Target, a copper chaperone from Chloroflexota (possibly one domain of it): MQKTFTIPTISCNHCLMSIKRELKFVDGVDYIDGHVEAKTVLVSYTSDAALDQARAALAEAGYAPTN

Starting design, a 79-residue minibinder: SISKREAVEKIVSAILLLLKGKGDRENKSLIKNVLKEMPAREAIEALEEVRRKLMKAGLSEEDKAVIARFIARLIRKAA

The site includes the target's helical stretch from Arg21 to Phe25, the loop from Val26 to Gly28, the strand residues Val29 and Asp30, and the helical residues Glu60 and Ala61. The binder meets it with helices 1, 2 and 4. All structures and outcomes here come from computation, not experiment. Each variant is compared with the working design, the best so far.

Problem. In binder helix 4, Glu62 forms a salt bridge with target Arg21, while Arg69 bridges to target Glu22 and lies against Glu60 and Ala61. Which direction does predicted binding move with glutamate 62 to proline plus arginine 69 to methionine?

Solution. Sharply downward, and no reliable bound arrangement emerges. Two charged partners are removed and proline may disturb the helix, so neither mutation can be blamed alone.

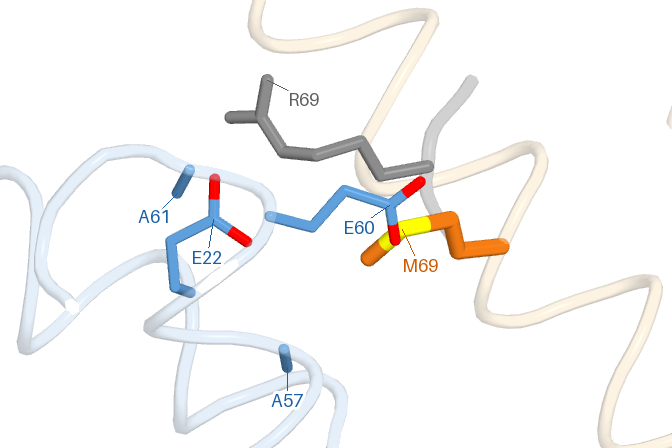
Arginine 69 to methionine near target Glu22, Glu60 and Ala61, with the old side chain gray, the new one orange and target residues blue. In every panel, a dashed line is a polar contact in that particular model; the description keeps to bonds found in a majority of the models.

Problem. Leu18, in binder helix 1, rests against target Phe25. Is predicted binding worse or better with leucine 18 to glycine?

Solution. Worse. Glycine only grazes target Lys24 and Phe25, probably leaving the aromatic ring less well covered.

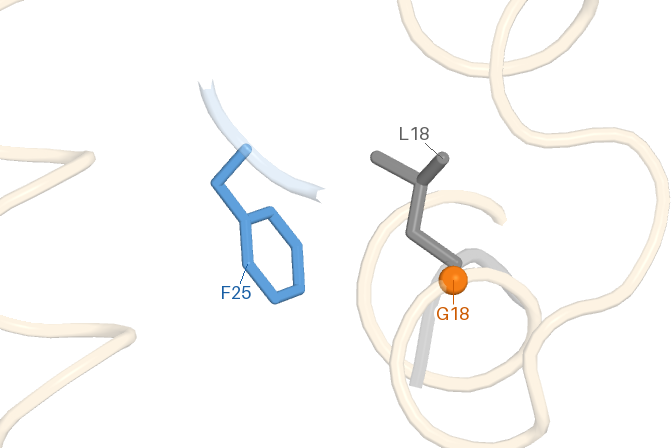
Leucine 18 to glycine near target Phe25.

Problem. Binder Arg69 sits by target Glu22, Glu60 and Ala61. Could you tell me whether the arginine 69 to aspartate variant loses or gains predicted affinity?

Solution. It loses a great deal, and its placement becomes uncertain. Aspartate likely repels the two target glutamates.

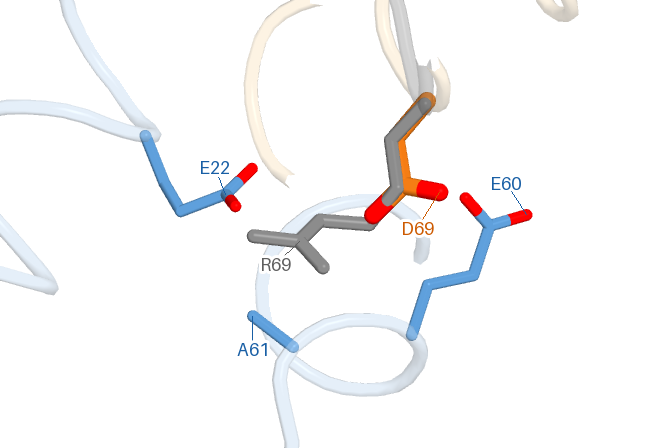
Arginine 69 to aspartate near target Glu22, Glu60 and Ala61.

Problem. Lys77, in binder helix 4, just brushes target Gln53. Does lysine 77 to valine improve predicted binding?

Solution. No, it is roughly neutral. Valine makes no lasting contact, suggesting a peripheral position. The working design keeps lysine.

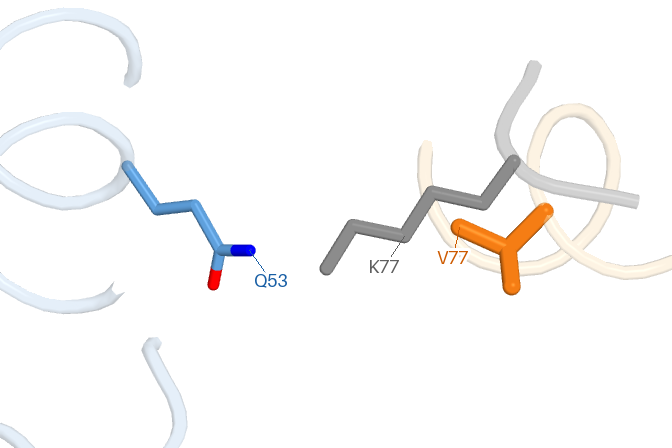
Lysine 77 to valine near target Gln53.

Problem. Binder Arg69 pairs with target Glu22. Does arginine 69 to histidine cost anything in predicted binding?

Solution. Yes, heavily, with no dependable docking. Histidine is shorter and mostly uncharged. All three replacements here suggest that this acidic patch needs a long, positive side chain.

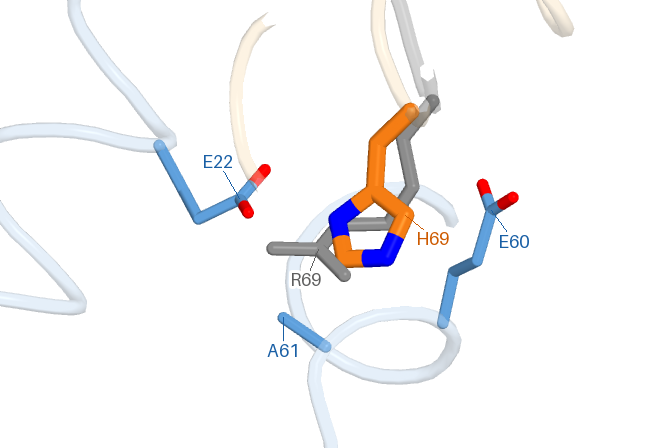
Arginine 69 to histidine near target Glu22, Glu60 and Ala61.

Problem. Arg73, in binder helix 4, bridges to target Glu22 and Glu60 and hydrogen-bonds to the Phe25 backbone. Which direction does predicted binding move with arginine 73 to glutamate?

Solution. Far downward, with no trustworthy model of the complex. Glutamate cannot donate that hydrogen bond and probably repels the target's acids.

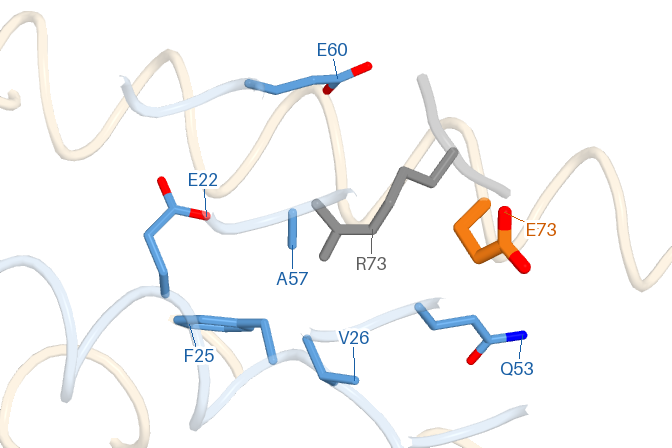
Arginine 73 to glutamate near target Glu22, Phe25 and Glu60.

Problem. Binder Leu18 contacts target Phe25. Is predicted binding worse or better with leucine 18 to isoleucine?

Solution. Better, and Ile18 joins the working design. It touches both Lys24 and Phe25 of the target, and binder Lys28 now reaches Phe25 too, although binder Asp24 loses its salt bridge to target Lys24. The different branching may fit this surface more snugly.

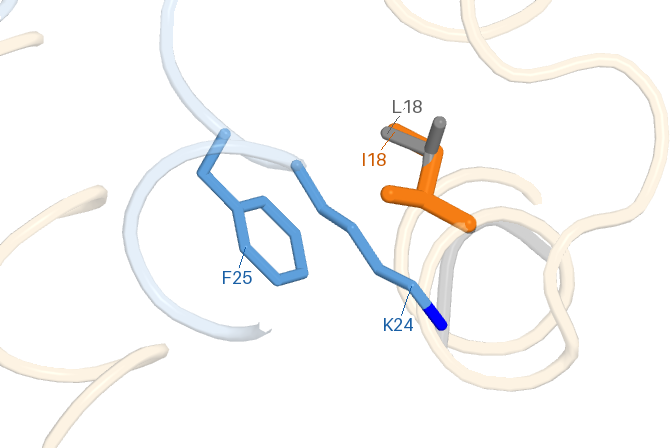
Leucine 18 to isoleucine near target Lys24 and Phe25.

Problem. Lys28, in binder helix 2, hydrogen-bonds to the backbone of target Lys24 and Val26 and touches Phe25. Does the lysine 28 to arginine variant lose or gain predicted affinity?

Solution. It gains, and Arg28 is carried forward. Arginine keeps the bond to target Lys24, lies along Phe25, Val26 and Asp27, and forms a salt bridge with Asp27. Its broad charged end seems to suit the loop.

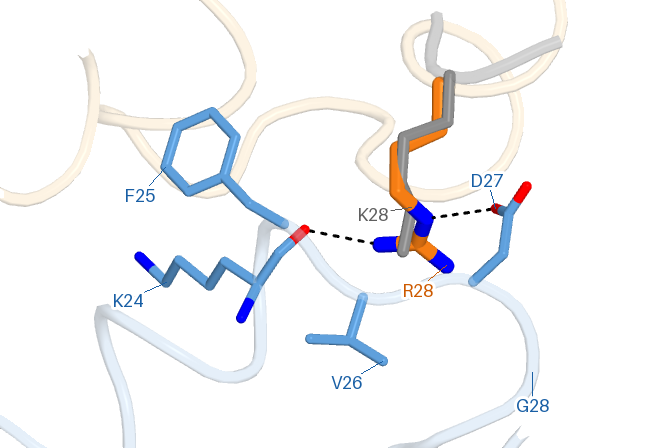
Lysine 28 to arginine near target Lys24, Phe25, Val26 and Asp27.

Problem. Binder Arg28 engages the target loop, and Arg76, in helix 4, pairs with target Glu60. Does arginine 28 to alanine plus arginine 76 to isoleucine improve predicted binding?

Solution. No, it makes it much worse. Ala28 scarcely reaches target Asp27, and Ile76 has no stable partner. Losing the loop contacts is a plausible cause, but the two effects are not separated.

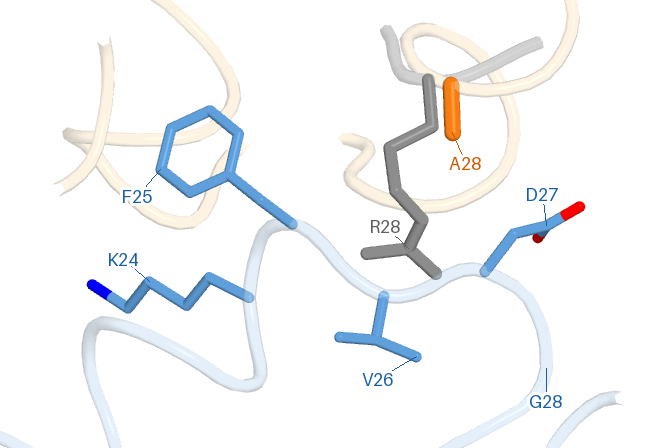
Arginine 28 to alanine near target Lys24, Phe25, Val26 and Asp27.

Problem. In binder helix 4, Asp63 bridges to target Arg21 and Arg76 to target Glu60. Does aspartate 63 to glycine plus arginine 76 to lysine cost anything in predicted binding?

Solution. No, it holds about level, and the working design stays. Both bridges vanish, as does a backbone hydrogen bond from binder Leu19 to target Lys24. Binder Arg73 regains a bridge to target Glu22, which may compensate.

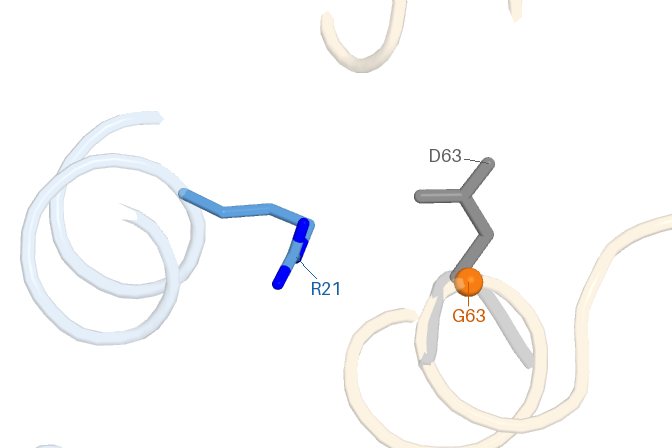
Aspartate 63 to glycine near target Arg21.

Problem. In the working design, Arg73 hydrogen-bonds to the backbone of target Phe25. Which direction does predicted binding move with arginine 73 to leucine?

Solution. Steeply downward. Leucine makes no persistent contact, presumably because it is too short and its side chain cannot form hydrogen bonds.

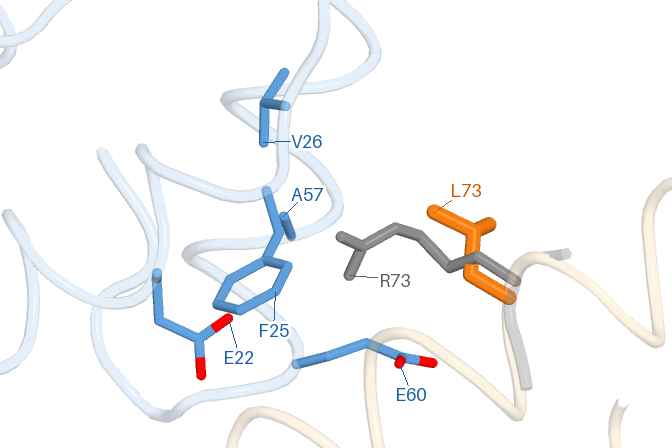
Arginine 73 to leucine near target Glu22, Phe25 and Glu60.

Problem. Consider the same bond from binder Arg73 to target Phe25. Is predicted binding worse or better with arginine 73 to glutamine?

Solution. Much worse. Glutamine can donate hydrogen bonds yet finds no regular partner. Arginine's reach and charge both appear to matter.

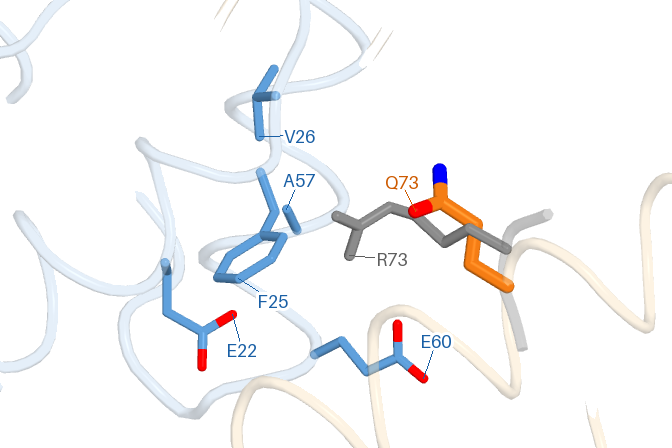
Arginine 73 to glutamine near target Glu22, Phe25 and Glu60.

Problem. Arg25, in binder helix 2, skims target Asp30, and Phe70, in helix 4, presses against target Phe25. Does the variant with arginine 25 to leucine and phenylalanine 70 to isoleucine lose or gain predicted affinity?

Solution. It loses heavily. Leu25 has no consistent contact. Ile70 still meets target Phe25, but contacts shift elsewhere, and binder Leu19 and Arg73 lose their hydrogen bonds to the target. Either mutation could be responsible.

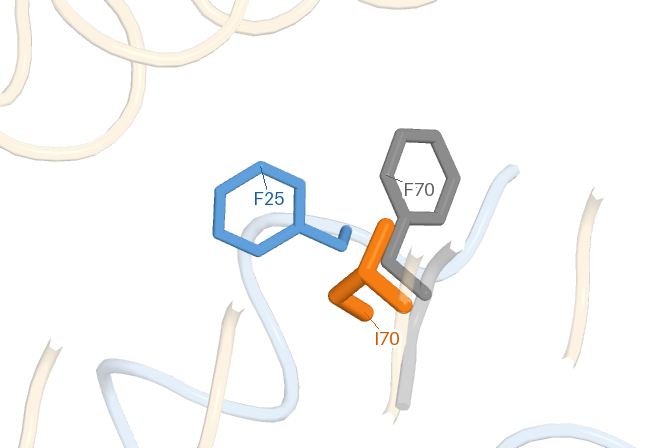
Phenylalanine 70 to isoleucine near target Phe25.

Problem. Binder Phe70 lies against target Phe25. Does phenylalanine 70 to tryptophan improve predicted binding?

Solution. No, it makes it far worse. Tryptophan still touches target Phe25, but binder Ile15 no longer does, and binder Leu19 and Arg28 also lose contacts. The larger ring may wedge its neighbors away.

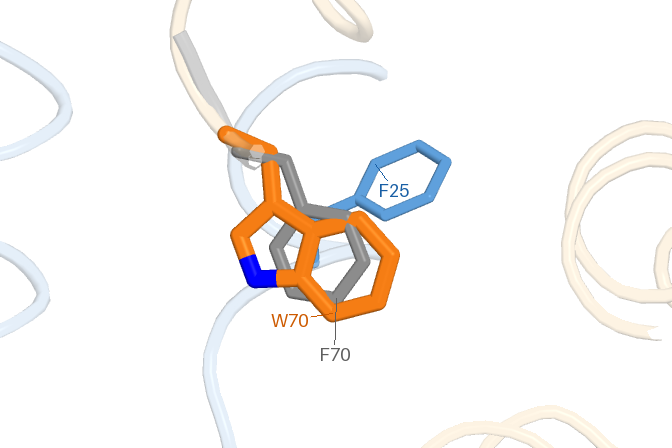
Phenylalanine 70 to tryptophan near target Phe25.

Problem. Val66, in binder helix 4, nestles against target Arg21, Glu22 and Phe25. Does valine 66 to asparagine cost anything in predicted binding?

Solution. Yes, a lot. Asparagine retains only target Phe25, although binder Arg73 picks up a bridge to target Glu22. A polar amide probably fits poorly in this enclosed spot.

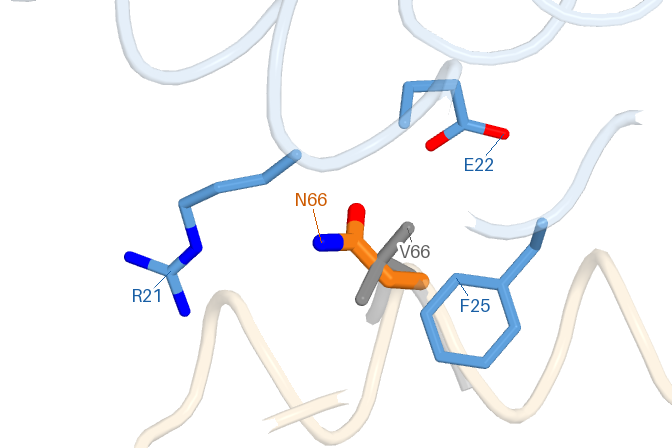
Valine 66 to asparagine near target Arg21, Glu22 and Phe25.

Problem. In binder helix 2, Asp24 now hardly meets target Lys24, and Lys32 bridges to target Asp27. Which direction does predicted binding move with aspartate 24 to leucine plus lysine 32 to arginine?

Solution. Upward, and both enter the working design. Leu24 leans on target Lys24, and Arg32 keeps the Asp27 bridge. Binder Arg28 switches its bridge from target Asp27 to Asp30 and adds hydrogen bonds to the backbone of Leu23 and Val29. That rearrangement may explain the gain, though neither mutation is tested alone.

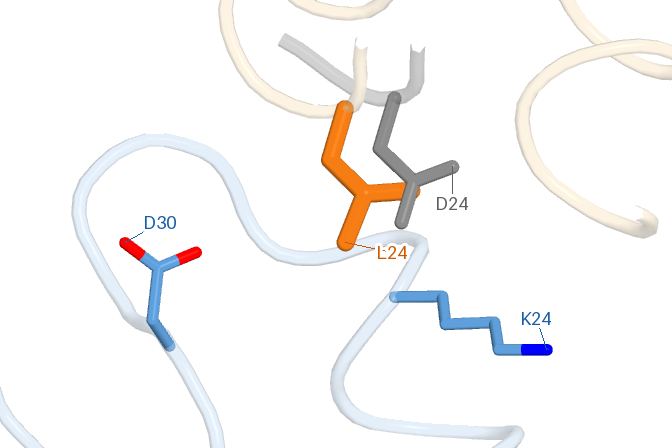
Aspartate 24 to leucine near target Lys24 and Asp30.

Problem. Binder Leu24 rests on target Lys24. Is predicted binding worse or better with leucine 24 to arginine?

Solution. Worse. Arg24 bonds to the backbone of target Leu23, Lys24 and Val29 and bridges to Asp30. However, binder Arg28 loses its bonds to Leu23 and Val29, and binder Arg25 loses a bridge to Asp30. The arginines seem to compete for the same partners.

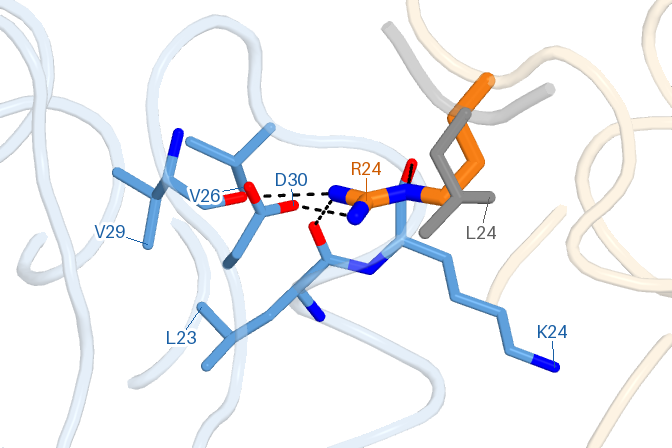
Leucine 24 to arginine near target Leu23, Lys24, Val29 and Asp30.

The best design overall carries leucine 18 to isoleucine, aspartate 24 to leucine, lysine 28 to arginine and lysine 32 to arginine. It is predicted to bind far better than the start, with a confidently modelled interface.

Final design: SISKREAVEKIVSAILLILKGKGLRENRSLIRNVLKEMPAREAIEALEEVRRKLMKAGLSEEDKAVIARFIARLIRKAA

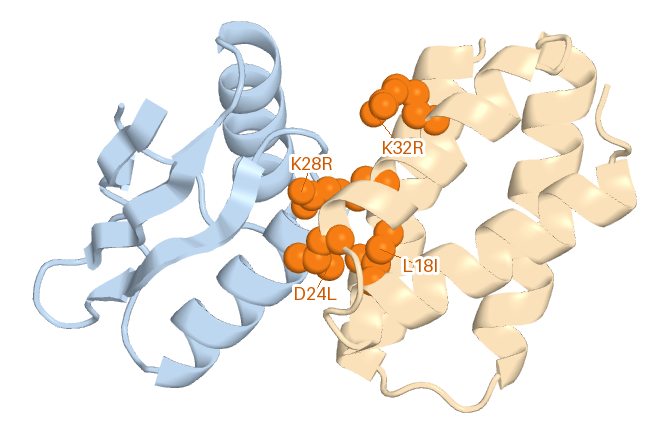
The final complex, with the target pale blue, the binder pale orange and side chains that differ from the start as orange spheres.

The predictions favor a close hydrophobic fit around target Phe25, built from binder Ile15, Ile18, Leu19, Val66 and Phe70. They also favor arginines at binder positions 69 and 73, facing target Glu22, Glu60 and the Phe25 backbone. Along the target's loop and strand, they favor binder Arg28 for the backbone and Asp30, accompanied by Leu24 against target Lys24 and Arg32 at Asp27. Binder positions 63, 76 and 77 look more tolerant. The modelled losses argue against glycine at binder position 18, a polar residue at 66, a larger ring at 70, neutral or acidic residues at 69 and 73, and a competing arginine at 24.